# A nanobody interface with an addiction module antitoxin

## The starting design

The starting design was a 121-residue nanobody (VHH) set against the helices and strands of its target, an addiction module antitoxin. All structures and binding changes described here were computed, and none was measured in the laboratory.

Target sequence: MTYELEFDPRALKEGRKLGDTVKAQFKKKLASVLVNPRNESARLHDLHDLPDCYKIKLKSSGYRLVYQVRDAVVIVFVISIGKREKSAAYQAASKRL

Starting binder sequence: AVQLQASGGGFVQPGGSLRLSCAASGFTFSNYAMGWFRQAPGKEREFVSSIASVFDLTNYADSVKGRFTISRDNSKNTVYLQMNSLRAEDTATYYCAKLRFDGTSSEAAYWGQGTQVTVSS

In silico complex, binder last:
Amino acid sequence: MTYELEFDPRALKEGRKLGDTVKAQFKKKLASVLVNPRNESARLHDLHDLPDCYKIKLKSSGYRLVYQVRDAVVIVFVISIGKREKSAAYQAASKRL
Amino acid sequence: AVQLQASGGGFVQPGGSLRLSCAASGFTFSNYAMGWFRQAPGKEREFVSSIASVFDLTNYADSVKGRFTISRDNSKNTVYLQMNSLRAEDTATYYCAKLRFDGTSSEAAYWGQGTQVTVSS
Repeated sequence: MTYELEFDPRALKEGRKLGDTVKAQFKKKLASVLVNPRNESARLHDLHDLPDCYKIKLKSSGYRLVYQVRDAVVIVFVISIGKREKSAAYQAASKRL
Repeated sequence: AVQLQASGGGFVQPGGSLRLSCAASGFTFSNYAMGWFRQAPGKEREFVSSIASVFDLTNYADSVKGRFTISRDNSKNTVYLQMNSLRAEDTATYYCAKLRFDGTSSEAAYWGQGTQVTVSS
């Protein structure tokens, strides 16, 4: 089963600002996520208001992408993209849900 | 106004290849997911492929996976469909579309005029 991908409009803007190398890295990881989105090692456990949220980490660039799995509609919803510093992507995600 | 102009159709033998192009105008092309749909006579229009505006993530109908490749060139406001290993059942009018949602959605918001693809021996 392959999930469809959708974006928060603010996450779209964040994604458009990324360099080509970072975009290529996220493309590869998102393709894998759309086939199997519930990787429990990637689950965001500490975010109070972010049910069923997961992260993709790019170690070399320090970027994070936060997504929510919506099984009823078979959608991976990208909430935020940002740097690891000061939990920026995670704080943005909690404000958008 | 949104304009989507599909071209590149034609007659081809089974096993052949065609490349469809769709020129877009009237909107900021790089901000939208784009797709291809097709309709054979007497059948409903069906999803073929889509490409997201960010990351260029693609989706394909099962019937075309491994044979068709969608791509886009934002500098030319153009989306492409490379069709390889064509079969008789690929015969249809092919439509370019601006998709309703960004991502890998299969819902169209706007349809272009179609281009005919005929695969026959």

Residues are numbered sequentially along each chain, not by an antibody scheme. In the binder's CDR2 loop, F55 sat in a largely hydrophobic pocket formed by target F7, L18, K23, F26, K27, L30, L65 and I81, with binder V54 and L57 alongside. In CDR1, N31 hydrogen-bonded to target R16, and in CDR3, T104 bonded to the backbone of target L5. Each round applied script-chosen swaps to the incumbent, the best design so far.

## The pocket rim and the neighbouring strand

Round 1 tested L57D, replacing a leucine that lay against target L5, K27, L30 and A31. Predicted affinity decreased sharply relative to the incumbent. The variant could not be placed reliably, probably because a charged carboxylate suited this mostly nonpolar rim poorly.

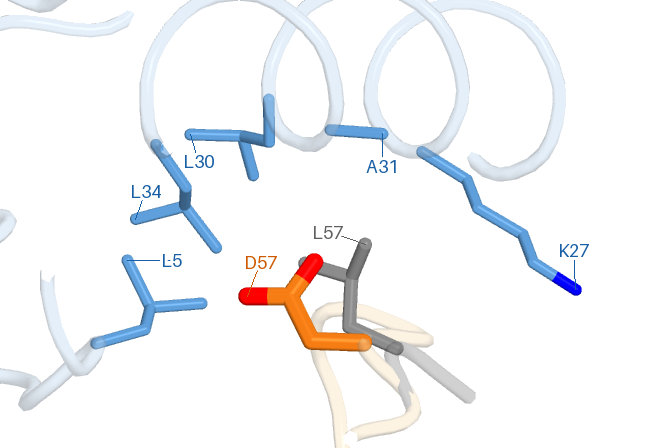
L57D laid onto the earlier pose, with the old side chain gray, the new one orange, and target L5, K27, L30, A31 and L34 blue. Only one of the repeated predictions is pictured each time, with dashes for its possible hydrogen bonds; the description keeps to bonds found in a majority of the models.

Round 2 made G103D+S105D, where G103 had grazed target L5 and F7, and S105 target E4 and L5. The prediction was a large setback. No dependable binding mode emerged. Repulsion from target E4 and E6 was a plausible cause, though neither swap was tested alone.

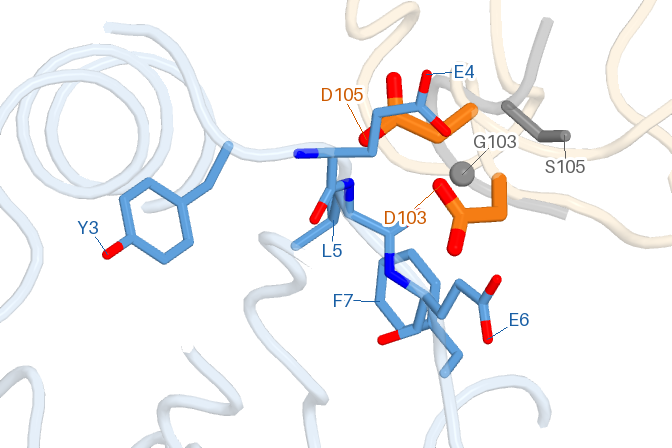
G103D+S105D laid onto the earlier pose, beside target Y3 through F7.

Round 3 applied D102S to an aspartate resting on target L12. Its modelled affinity came out ahead, and the variant became the incumbent. Serine kept the L12 contact, so the benefit may have come from removing a charge beside a hydrophobic residue and an acidic strand.

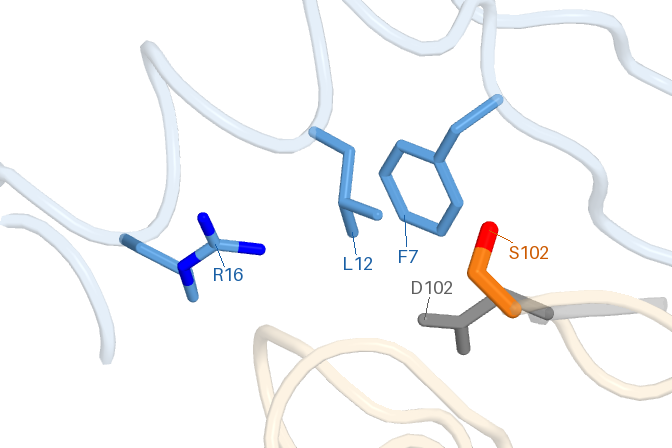
D102S with target F7, L12 and R16.

Round 4 combined S30E+G103R. S30 had lightly touched target R16, and G103 target L5, E6 and F7. Predicted affinity was lower than the incumbent's. E30 and R103 formed salt bridges with target R16 and E4, respectively, but binder T104 lost its hydrogen bonds to target L5, and S102 left target L12. The charge pairs apparently did not repay the lost backbone pairing.

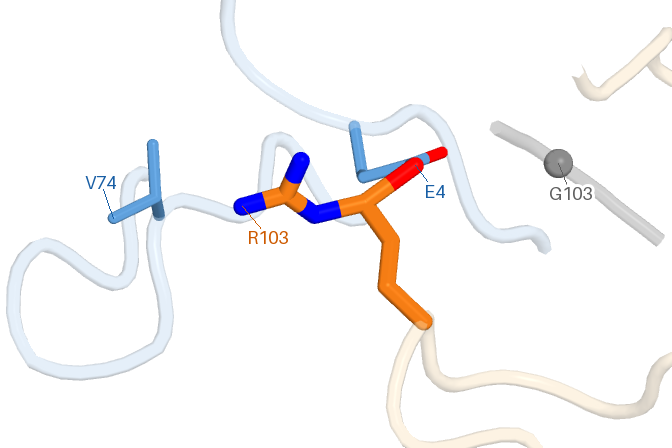
G103R near target E4 and V74, with the old binder laid onto the new pose.

Round 5 introduced V54G+L57I. V54 had contacted target F7, L12 and G15, and L57 target L5, K27, L30 and A31. The pair appeared to boost computed binding and was carried forward. G54 only skimmed the target, while I57 retained L5 and K27. In a shifted pose, binder S30 and S50 hydrogen-bonded to target R16 and E4, respectively, and binder A52 met target L5. Less bulk around F55 may have let the loop settle differently.

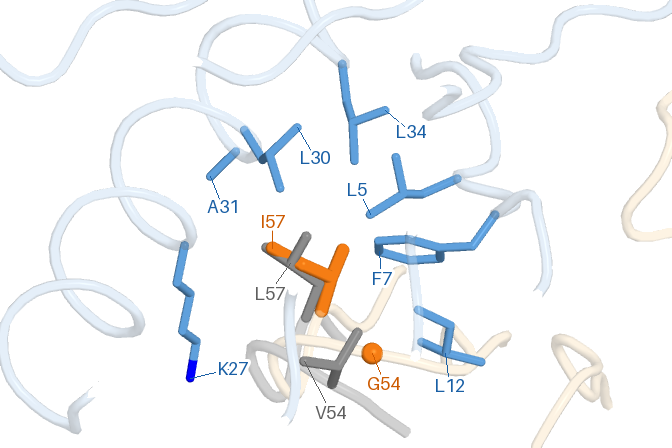
V54G+L57I with target L5, F7, L12, K27 and L30.

## The loop flanks

Round 6 tested L99I+S106W. L99 had brushed target E4 and E6, and S106 had no consistent partner. Predicted affinity decreased. I99 made no lasting contact, and W106 leaned on target E4, perhaps a poor partner for a large hydrophobic ring.

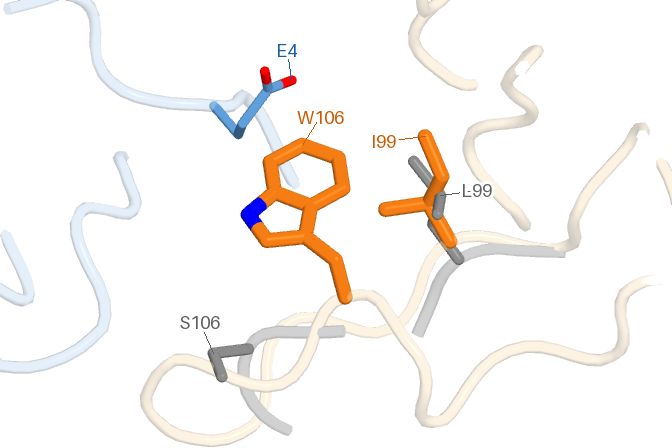
L99I+S106W near target E4, with the old binder laid onto the new pose.

Round 7 made S30Y+D56Y, where S30 had a backbone hydrogen bond to target R16 and D56 grazed target K27. The change was computed to be roughly neutral, and the incumbent stayed. Y30 rested against R16, and Y56 remained peripheral. The pose shifted, trading contacts at target L5 for others at L12 and L65, which may have balanced out.

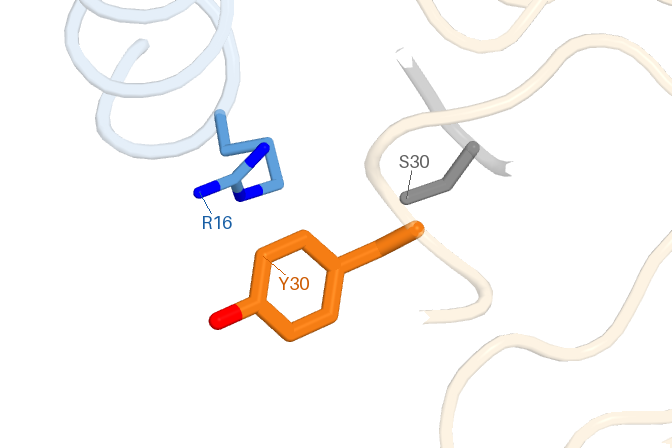
S30Y beside target R16.

Round 8 paired D56R+S102Q. D56 had lain at the edge of target K27, and S102 had a backbone hydrogen bond to target R70. Modelled affinity came out far behind, with no reliable placement. Arginine may have repelled K27, or glutamine may have crowded the strand.

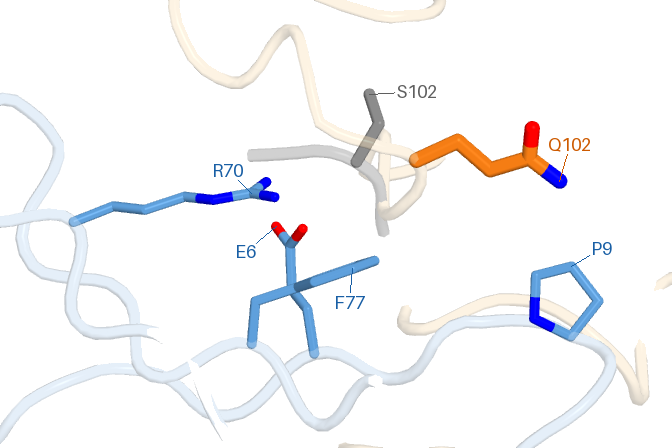
S102Q with target E6, P9, R70 and F77.

Round 9 applied A52T to an alanine touching target L5. Expected affinity was lower than the incumbent's. T52 held no steady contact, and the binder moved, losing the bonds from S30 to target R16 and S50 to target E4. The branched side chain was probably too large here.

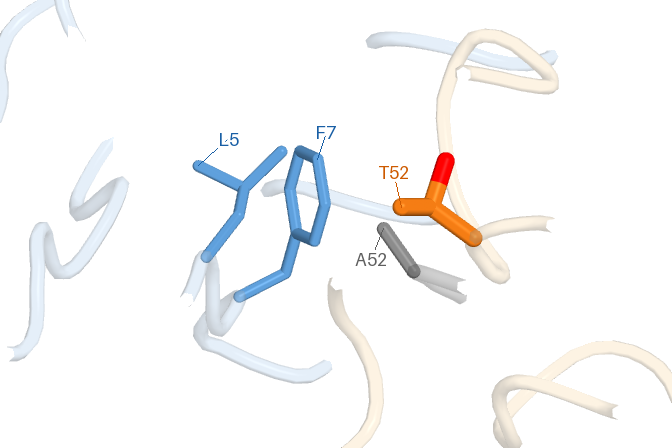
A52T with target L5 and F7.

Round 10 tested D56G+I57S, where D56 had skirted target K27 and I57 lay against target L5 and K27. The pair appeared to compromise predicted binding severely. Both new residues scarcely reached K27, although binder T104 regained its bonds to target L5 in a shifted pose. As in round 1, losing a hydrophobic side chain at 57 was a likely cost.

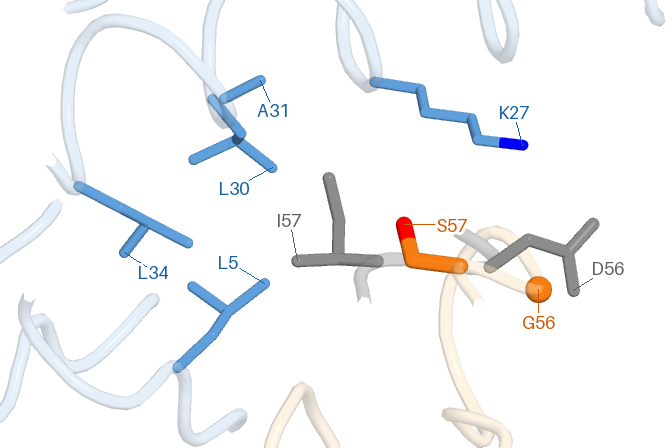
D56G+I57S with target L5, K27, L30, A31 and L34.

## CDR3 along the strand and CDR2 beside the helices

Round 11 introduced F101G+S106R. F101 had rested on target P9, while S106 lacked a stable contact. Predicted affinity increased, making this variant the incumbent. G101 just reached target E6, and R106 found no steady partner. The pose shifted so that binder S102 hydrogen-bonded to target E6, N31 met target L12 and F55 regained target L65. Glycine may have let CDR3 approach the strand, and arginine may have complemented its negative charge from a distance.

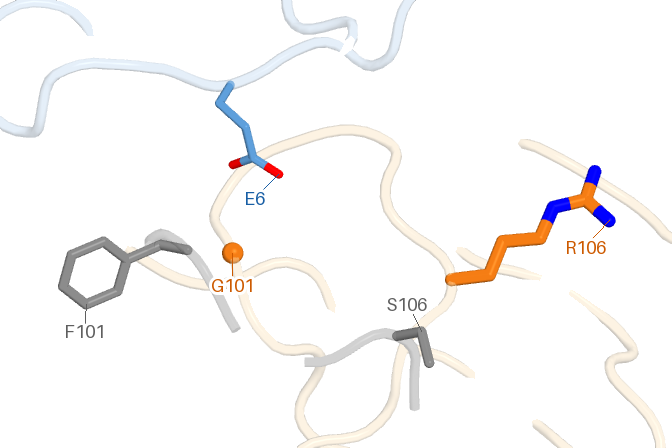
F101G+S106R near target E6, with the old binder laid onto the new pose.

Round 12 made S53L+T104N. S53 had touched target L12, while T104 hydrogen-bonded to target E4 and the L5 backbone and also nestled against L5. The computed result was a major setback. L53 kept L12, and N104 kept the backbone bonds but leaned on E4 instead of L5, while binder S105 lost its bond to E4. Threonine's methyl group may have mattered, although L53 could share the blame.

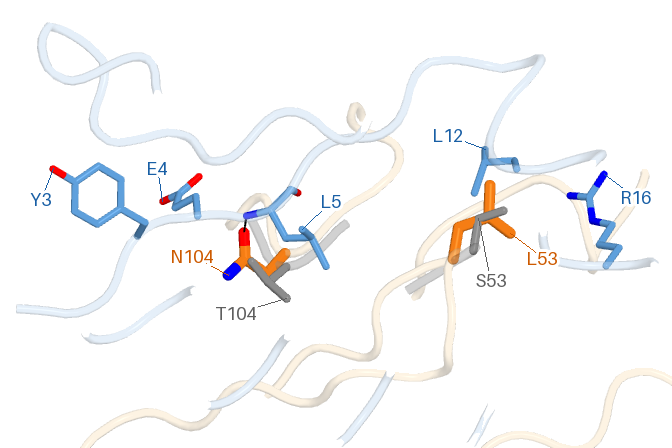
S53L+T104N with target E4, L5, L12 and R16.

Round 13 combined G101F+T104S, altering the glycine near target E6 and the threonine bonded to target E4 and L5. Modelled affinity came out behind. F101 returned to target P9, S104 drifted toward target V73 and I75, and binder S102 lost target F7. Either swap could have drawn CDR3 out of register with the strand.

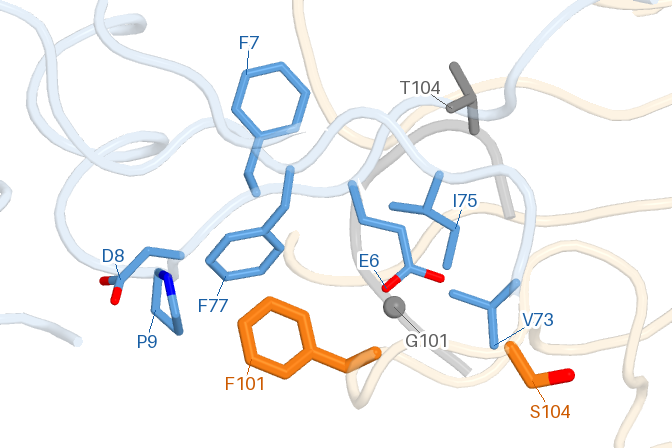
G101F+T104S with target E6, F7, P9, V73 and I75, the old binder laid onto the new pose.

Round 14 tested I57T+T104K, where I57 had contacted target K27 and T104 target E4 and L5. Predicted affinity was much lower. Both replacements made only glancing contact, and binder S105 lost its bond to target E4. Lysine formed no salt bridge, suggesting that fit mattered more than charge at 104.

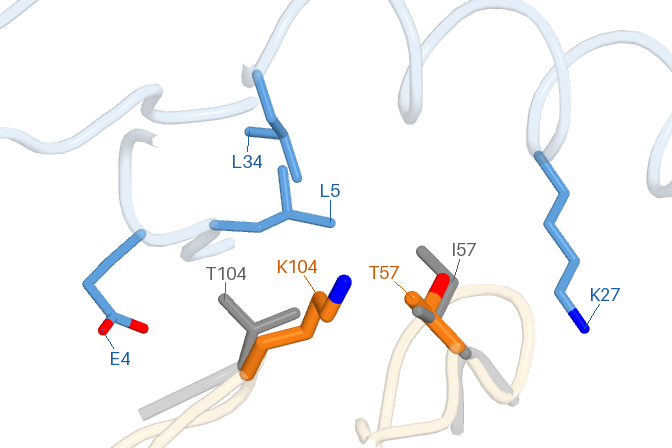
I57T+T104K with target E4, L5, K27 and L34.

Round 15 applied S105K to a serine with a backbone hydrogen bond to target E4. The swap appeared to compromise computed binding. K105 lay against E4, but the pose shifted and binder S102 lost its bonds to target E6 and F7. The long side chain probably displaced the loop.

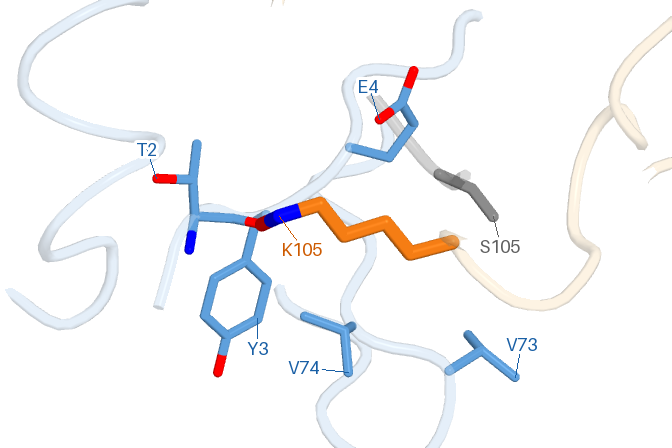
S105K with target T2, Y3, E4, V73 and V74, the old binder laid onto the new pose.

Round 16 made G54V+I57L, restoring the starting residues. G54 had skimmed target F7 and L12, and I57 had touched target K27. Predicted affinity decreased. V54 contacted target F7, L12, G15 and R16, and L57 added target L30, but binder S53 lost L12 and S102 lost its side-chain bond to E6. Fuller CDR2 packing seemingly came at the expense of CDR3.

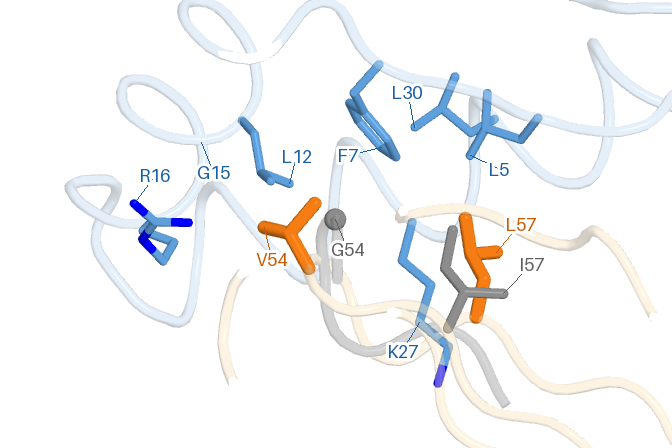
G54V+I57L with target F7, L12, G15, R16, K27 and L30.

Round 17 tested S105G at the serine bonded through the backbone to target E4. The prediction was an essentially neutral change, and the incumbent stayed. G105 lightly touched target E4, L5 and E6, while binder T104 lost its bond to E4 and F55 gained target L18. The serine side chain apparently contributed little.

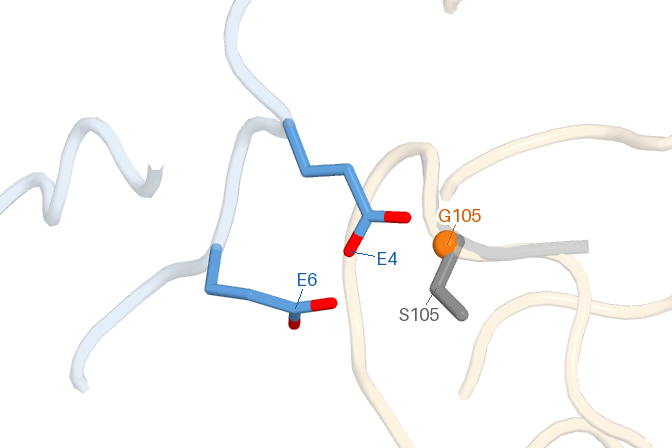
S105G with target E4 and E6.

## The whole interface

The best design came from round 11 and carried V54G+L57I+F101G+D102S+S106R. Its predicted binding was far better than the starting design's, and its interface was modelled with confidence.

Final binder sequence: AVQLQASGGGFVQPGGSLRLSCAASGFTFSNYAMGWFRQAPGKEREFVSSIASGFDITNYADSVKGRFTISRDNSKNTVYLQMNSLRAEDTATYYCAKLRGSGTSREAAYWGQGTQVTVSS

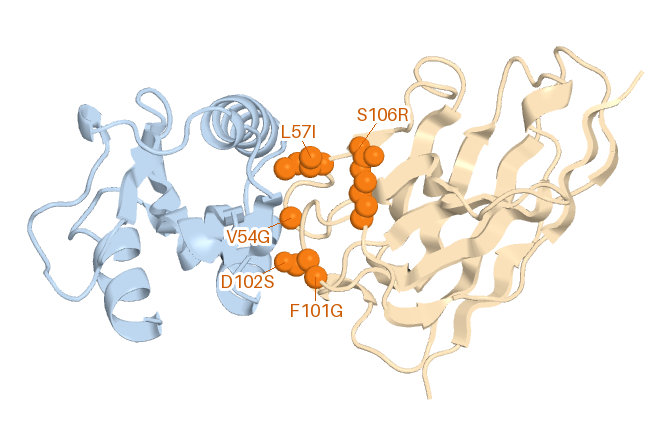
The final complex, with the target pale blue, the binder pale orange and side chains that differ from the start as orange spheres.

The predictions favored a binder anchored at both the pocket and the strand. Binder F55, never itself swapped, filled the pocket of target F7, K23, F26, L30, L65 and I81. It was best flanked by glycine at 54 together with hydrophobic isoleucine at 57, and by a small alanine at 52. Binder residues 102 to 105 hydrogen-bonded along target E4 to F7, where the preferred pattern was a small neutral serine at 102, glycine at 103, threonine at 104, and serine or glycine at 105, helped by the G101 and R106 pair. Binder S30 added a bond to target R16, while N31 and S53 covered target L12.

The predictions disfavored variants with polar or charged residues at 57, acidic residues facing the strand, bulky residues within 102 to 105, or a replacement for T104, although much of that evidence came from paired swaps. Salt bridges and extra packing brought no predicted gain when CDR3 gave up hydrogen bonds to the strand.